Interviewer: The target is a bacterial NO VEIN C-terminal domain-containing protein: MPGVPDVVLCDESGGFHFVELKASTTNAVDLRPHQVSWLSRHKHASTWVLVLRIADRGTRTKAPTPESISLYPGSEAMDLKFDGLKVEPVYRSDGKADWDRILDLIVSRET

The starting minibinder is: MDLEEITFDYVLHEDEDLPPEELPPLLEMRRALAERAIERGFKAVFFVGHVRRERDEGGRVRYVQVIRSLVPKDESTEEVREQFRALAALIQ

Predicted starting complex, target first:
């Protein structure tokens, strides 16, 4: 399944929510062409990109340092590929994510 | 919460290079999202895995995408298979 997002959530009602996970040390978000294509073909479904911005890649002896977590609708995948994290997210956290808030946003998606 | 992982195979015909490694914070984010979803009563979370190359019984090469699911320990395997079948039909 080329371009299918990394995580698929099946909610209490059996609805599916698709979440692509990306990490970056810059404002660029490396969405591959198949990922953008899949998200575009399924833009009417509950589709999302969740981006982990890392302030420092780390070394062999140090873990990477997380900076922020940003949630984008999958319909913005092309904009995200071109403009990166300059695109306004629907959710952004500096440091620790509020997973309840993120999940509320994801399951509230209407077609 | 006691969680179980159930694996499904999905045959893929396209070549796709997979990253050889993943950053630990990304893996932690993936797990945290999935675990919180299950705690809130989601039926399942599916992780779409990397493509691997396999030979079938006839010696033909095939590309298999492994999909893992995270579910509550007491969840019926049949119910998870029904959810996987629905997912597979949706993304075909």
């Amino acid at each position: 399944m080329p371009g299918v997002p990394d995580v698929v959530l099946c909610d209490e009602s059996g609805g599916f929510h698709f979440v692509e996970l990306k990490a970056s040390t810059t404002n660029a978000v490396d969405l591959r062409p198949h990922q953008v294509s899949w998200l575009s073909r399924h833009k009417h479904a509950s589709t999302w990109v969740l981006v982990l911005r890392i302030a420092d890649r780390g070394t062999r002896t140090k873990a990477p340092t997380p900076e922020s977590i940003s949630l984008y609708p999958g319909s913005e995948a092309m904009d995200l590929k071109f403009d990166g994290l300059k695109v306004e997210p629907v959710y952004r956290s500096d440091g620790k994510a509020d997973w309840d808030r993120i999940l509320d946003l994801i399951v509230s998606r209407e077609t | 919460m006691d969680l179980e992982e159930i694996t499904f195979d999905y045959v893929l015909h396209e070549d796709e290079d997979l990253p050889p490694e993943e950053l630990p914070p990304l893996l932690e984010m993936r797990r945290a999202l999935a675990e919180r979803a299950i705690e809130r009563g989601f039926k399942a979370v599916f992780f779409v895995g990397h493509v691997r190359r396999e030979r079938d019984e006839g010696g033909r090469v095939r590309y298999v995408q492994v999909i893992r699911s995270l579910v509550p320990k007491d969840e019926s395997t049949e119910e998870v298979r029904e959810q996987f079948r629905a997912l597979a039909a949706l993304i075909q």

Where do they meet?

Designer: The binder's second strand pairs with the target's backbone at D6, V8 and C10. Its first helix lies against target L21, W99 and L103, and its second covers target F16 and F18. All structures and binding effects here are computed estimates, not measurements. Each design is compared with the best so far, the reference.

Interviewer: Does A37K/G41H/L87H improve affinity?

Designer: No, predicted affinity drops sharply, and no reliable complex emerges. Binder A37 sat against target L103, L87 against target V8, F16 and F18, and loop residue G41 grazed target E12. Polar side chains may suit those greasy patches poorly, but no single mutation can be blamed.

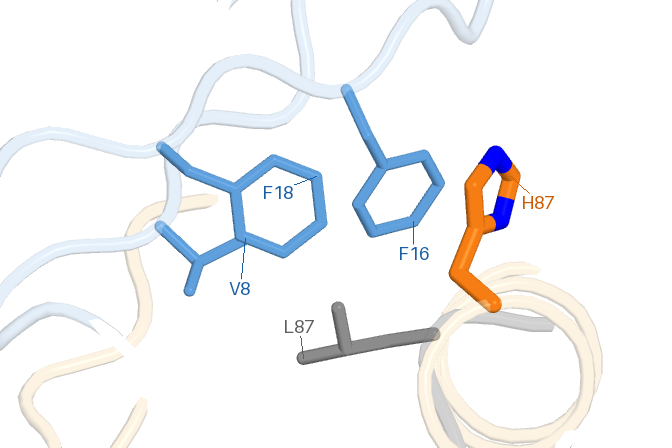
L87H beside target V8, F16 and F18, with the old side chain gray, the new one orange and target residues blue. These views use one predicted model apiece and draw its polar contacts as dashes; some don't hold up in repeat predictions, and the text doesn't count them.

Interviewer: Does L33F/R36E/R40Q loosen the hold?

Designer: No, the predicted hold is unaffected. In the first helix, F33 keeps target W99 and L103 and reaches further hydrophobic residues, including V7, L9 and I106. Positions 36 and 40 lose their salt bridges, though Q40 hydrogen-bonds to target D100. Gains and losses may cancel.

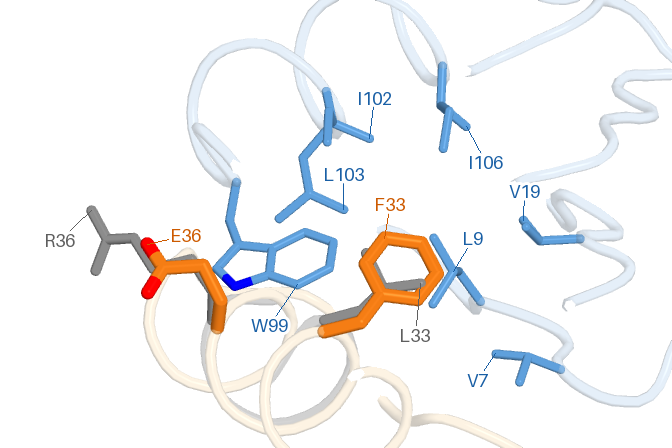
L33F/R36E among target V7, L9, W99, L103 and I106.

Interviewer: What would you expect from L12I/A44G/F47I?

Designer: Roughly unchanged binding. I12 only grazes target M1, and I47 largely lets go of target V7. G44 keeps the strand's hydrogen bond to target C10, which needs only backbone.

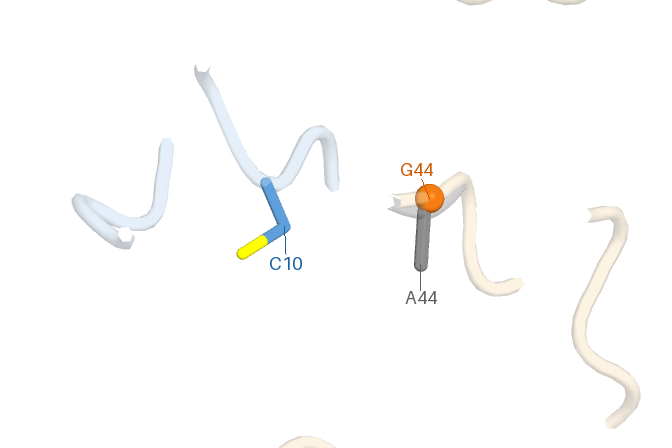
A44G beside target C10.

Interviewer: Should I worry about L26I/A37L/F46G?

Designer: Yes, binding is predicted to worsen greatly, with no dependable placement of the binder. L26 rested on target L21 and A23, and F46 paired with target V8. Glycine could destabilize that strand, while leucine at 37 could crowd target L103.

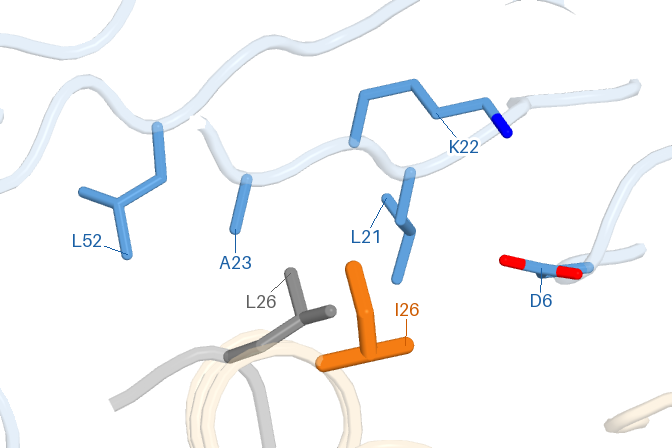
L26I near target L21, K22 and A23.

Interviewer: After E14R/A37M/A44V, how well does it bind?

Designer: Probably far less well. R14 still just brushes target P2, and V44 keeps its backbone bond. M37 reaches target L9 as well as L103, but binder M29 loses target I69 and W99, and L33 loses target L103. Every enlargement at 37 has accompanied a large drop, so I suspect it pushes the helix away, though it never changes alone.

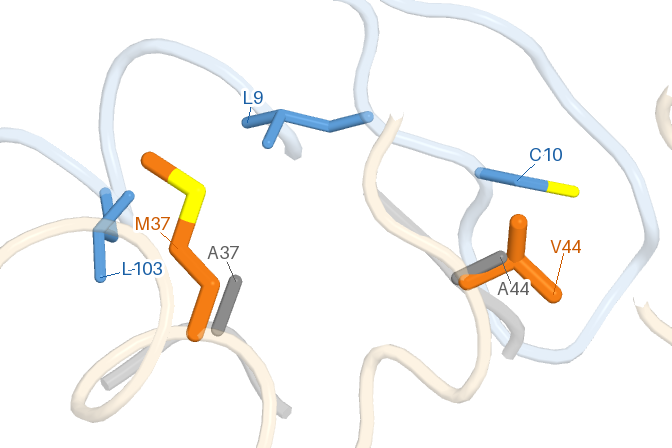
A44V/A37M beside target L9, C10 and L103.

Interviewer: Does P25L/R40N/L87M raise affinity?

Designer: No, predicted affinity is steady. Position 25, in the first helix, trades target P64 for L52. M87 keeps target V8 and F16 but loses F18. N40 replaces the salt bridges with a hydrogen bond to target D100, again suggesting that this charge is dispensable.

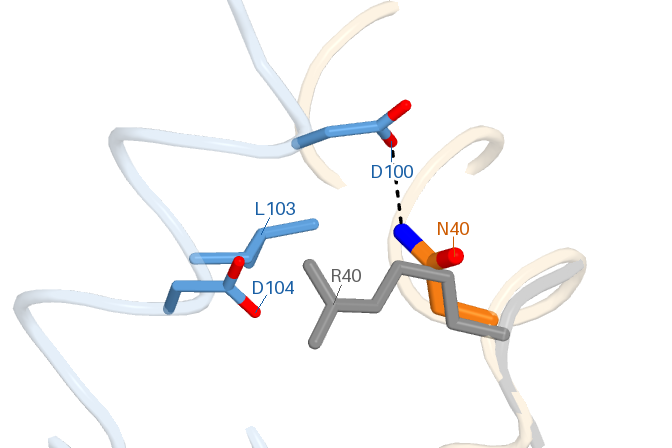
R40N near target D100, L103 and D104.

Interviewer: Does A32V/R40P weaken the hold?

Designer: Yes, the modelled hold is reduced. V32 still touches target W99, but P40 makes no lasting contact, and binder A37 loses target L103. Since other replacements at 40 are tolerated, proline may be distorting the helix, although valine could contribute.

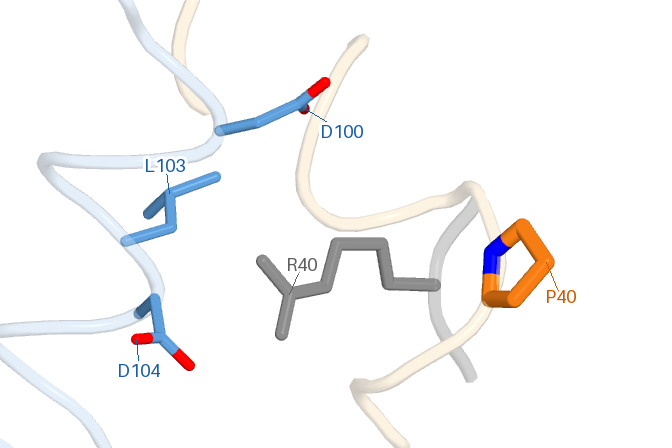
R40P near target D100, L103 and D104.

Interviewer: What should we expect from A44S/L90I?

Designer: Stronger binding, probably, so this becomes the reference. S44 keeps the backbone bond to target C10, and I90, in the second helix, still covers target F16 and F18. Elsewhere, binder E16 gains contact with target M1 and M29 loses target I69. The contacts don't clearly explain the improvement.

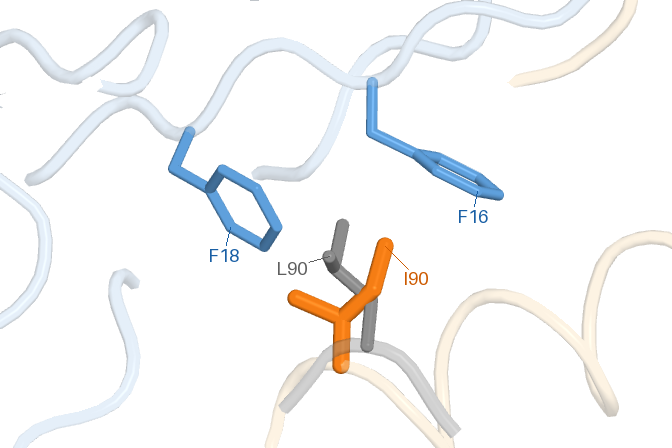
L90I against target F16 and F18.

Interviewer: Could E16V/L33I wreck binding?

Designer: It seems to leave predicted binding alone. Loop residue 16 loses its hydrogen bond and packing with target M1 but keeps P2, so that new contact looks unimportant. I33 covers target W99 and L103 as leucine did.

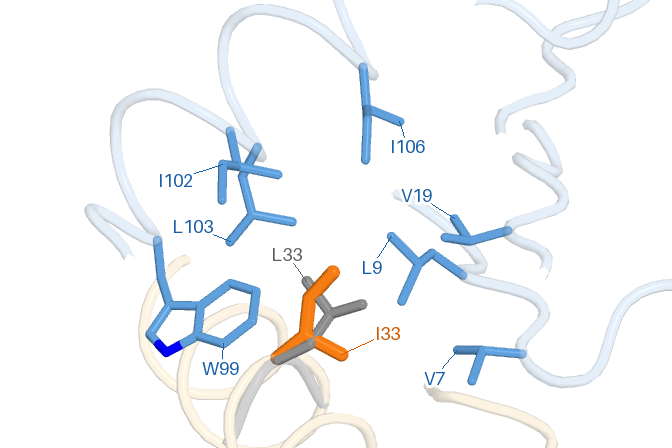
L33I near target W99 and L103.

Interviewer: How well does it bind after L23V/K43L?

Designer: Probably about as well as before. Loop position 23 goes from marginal contact to nothing steady. L43 retains lysine's backbone bond to target C10 and its packing on target C10 and E12, so the charge appears unnecessary.

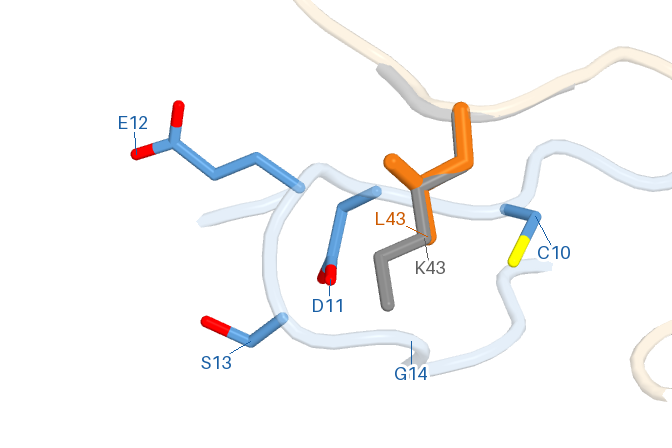
K43L along target C10, D11 and E12.

Interviewer: Does L18E/R30E/A86R improve affinity?

Designer: No, computed affinity is steady. Position 18 stays clear of the target, and E30 lies on target V7 and L21 as arginine did. In the second helix, R86 keeps target F16 and adds a hydrogen bond to the backbone of target G14, without a net benefit here.

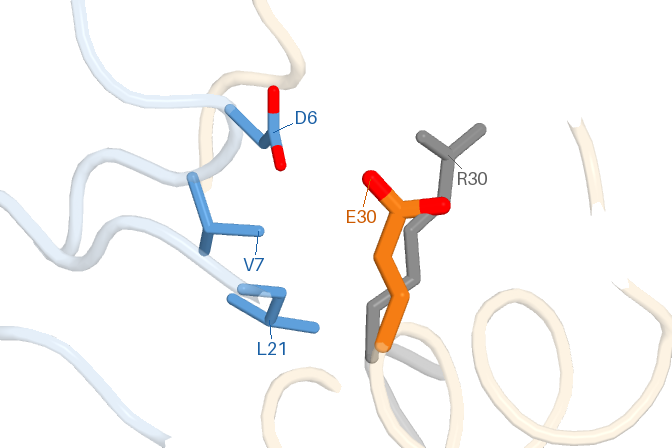
R30E near target D6, V7 and L21.

Interviewer: Does R40L/V48M/A86R reduce the hold?

Designer: No, the predicted hold becomes firmer, and this is the new reference. L40 gives up the salt bridges and simply rests against target D100. M48 keeps valine's packing on target V4 and D6 and its backbone bond. R86 again bonds to target G14. Leucine's helix preference or methionine's flexible fit might help, but neither is isolated.

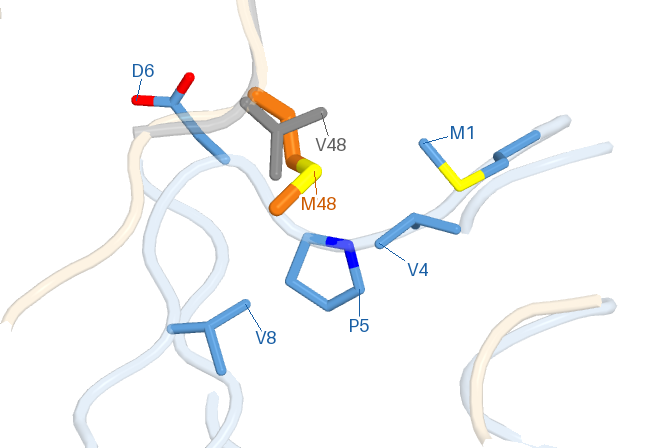
V48M near target V4 and D6.

Interviewer: What do you expect from R36K/F47I?

Designer: Roughly unchanged binding. K36 preserves the salt bridge to target D100 and the packing on target W99 and L103. I47 loses target V7, a second hint that the ring at 47 is optional.

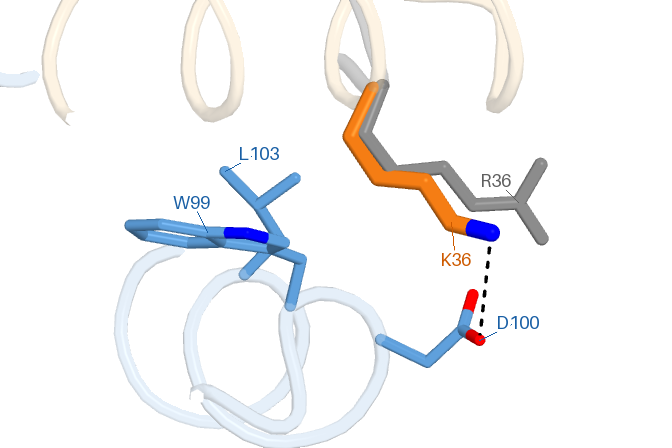
R36K beside target W99, D100 and L103.

Interviewer: Is R30M/M48F/I91T cause for worry?

Designer: Yes, binding is predicted to worsen. M30 keeps target V7 and L21. F48 adds target M1 and V8, while T91, in the second helix, trades target M1 for F18, and binder L12 also loses M1. The ring may crowd this corner, or threonine may be too polar for it.

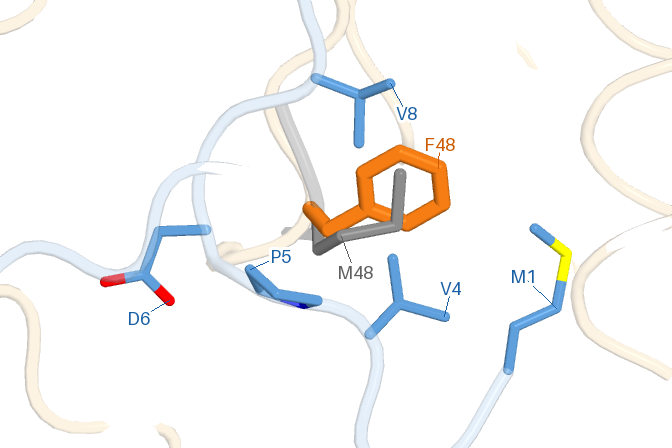
M48F among target M1, V4, D6 and V8.

Interviewer: After E16V/P19W/F42Y, how does it bind?

Designer: Probably about as well. V16 still touches target P2, and W19, like proline, only skims target R32. Y42, in the loop before the pairing strand, keeps the ring's contacts with target L9, C10, D11, L103 and V107, so the hydroxyl seems tolerated.

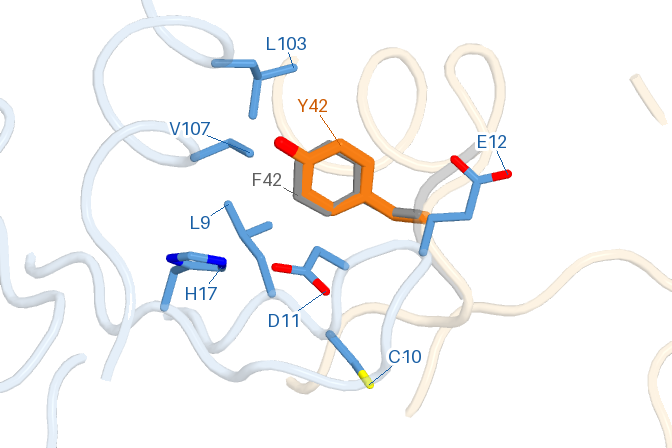
F42Y among target L9, C10, D11, L103 and V107.

Interviewer: Does E16P/E22K/R62Y improve affinity?

Designer: Yes, predicted affinity improves, making this the reference. P16 lets go of target P2, and position 62, on the third strand, remains out of contact. Loop residue 22, previously unengaged, now forms a salt bridge with target D6, and binder D17 forms one with target R32. Those charge pairs are plausible contributors, as is a loop stiffened by proline.

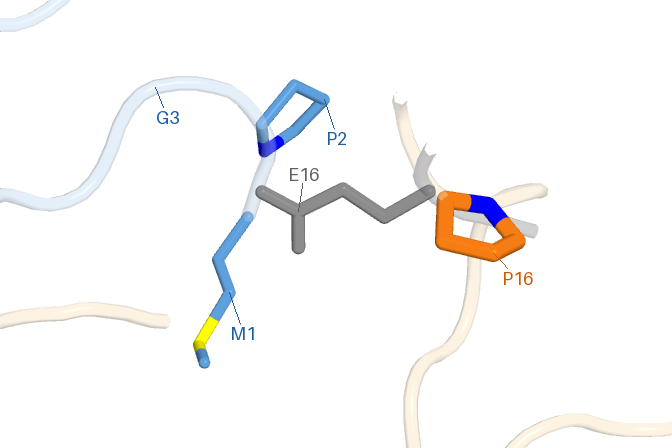
E16P near target M1, P2 and G3.

Interviewer: Does L23I/F46M/I90M loosen the hold?

Designer: No, the modelled hold is unaffected. I23 settles onto target A23, M46 adds packing on target V8 and F16 while keeping its backbone bond, and M90 still covers target F16 and F18. The extra contact brings no evident gain.

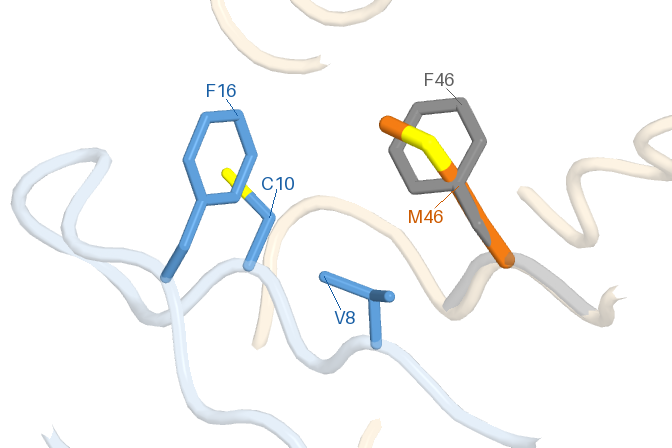
F46M near target V8, C10 and F16.

Interviewer: What would you expect from R30E/R81E?

Designer: Roughly unchanged binding. Position 81, in the second helix, has no steady contact either way. E30 keeps target V7 and L21 but puts a negative charge near target D6, and binder K22 stops packing on D6. Any repulsion appears minor.

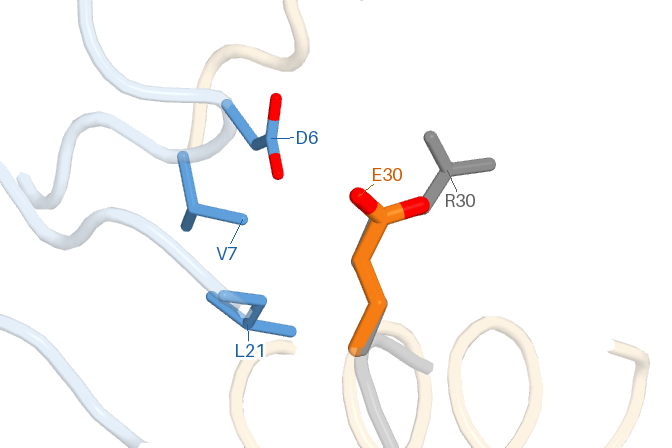
R30E beside target D6, V7 and L21.

Interviewer: Might E21P/R30E wreck binding?

Designer: No, predicted binding seems untouched. Loop position 21 stays off the target. E30 again sits near target D6 while lying on target V7 and L21, suggesting that packing matters more than charge at 30.

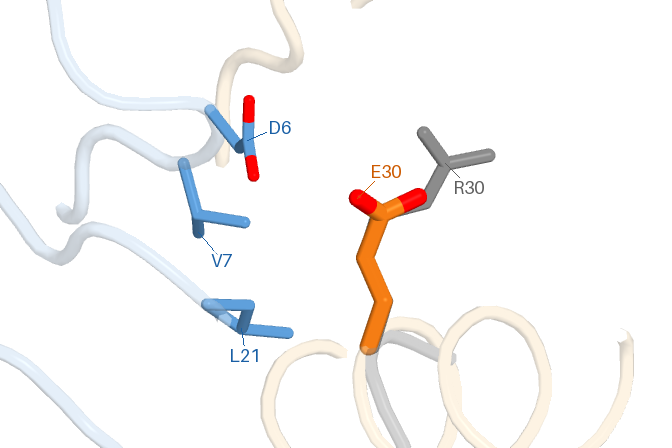
R30E with target D6, V7 and L21.

Interviewer: Which design is best overall?

Designer: The one carrying E16P/E22K/R40L/A44S/V48M/R62Y/A86R/I90, with isoleucine at 90 coming from L90I. It is predicted to bind far better than the start, with a confidently modelled interface: MDLEEITFDYVLHEDPDLPPEKLPPLLEMRRALAERAIELGFKSVFFMGHVRRERDEGGRVYYVQVIRSLVPKDESTEEVREQFRRLAAIIQ

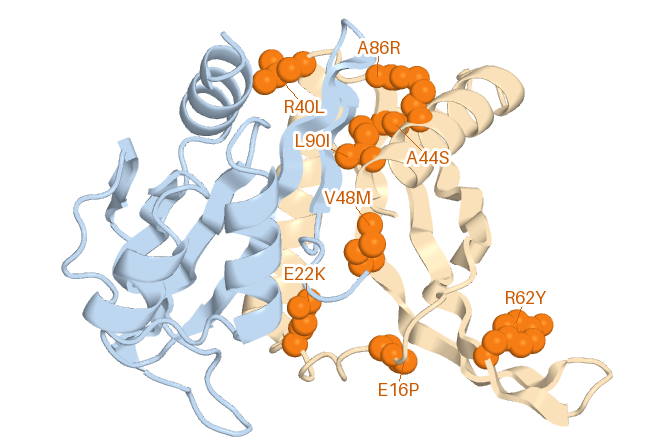
The final complex, with the target pale blue, the binder pale orange and side chains that differ from the start as orange spheres.

Interviewer: What does this target want from a binder?

Designer: The predictions favor a strand, binder 43 to 48, paired with target D6, V8 and C10, with hydrophobic packing on both sides. On one side, nonpolar residues at 26, 29 and 33 cover target L21, W99 and L103, with alanine at 37 and an aromatic ring at 42. On the other, aliphatic residues at 87, 90 and 91 and methionine at 48 cover target V4, V8, F16 and F18.

At the rim, the favored design has K22 facing target D6, D17 facing target R32, and R86 reaching target G14. Charge looks negotiable at 30, 40 and 43.

The predictions argue against bulk at 37, proline at 40, glycine at 46, a ring at 48, and polar residues at 87 or 91. Each of those comes with other mutations, so each warning is an inference.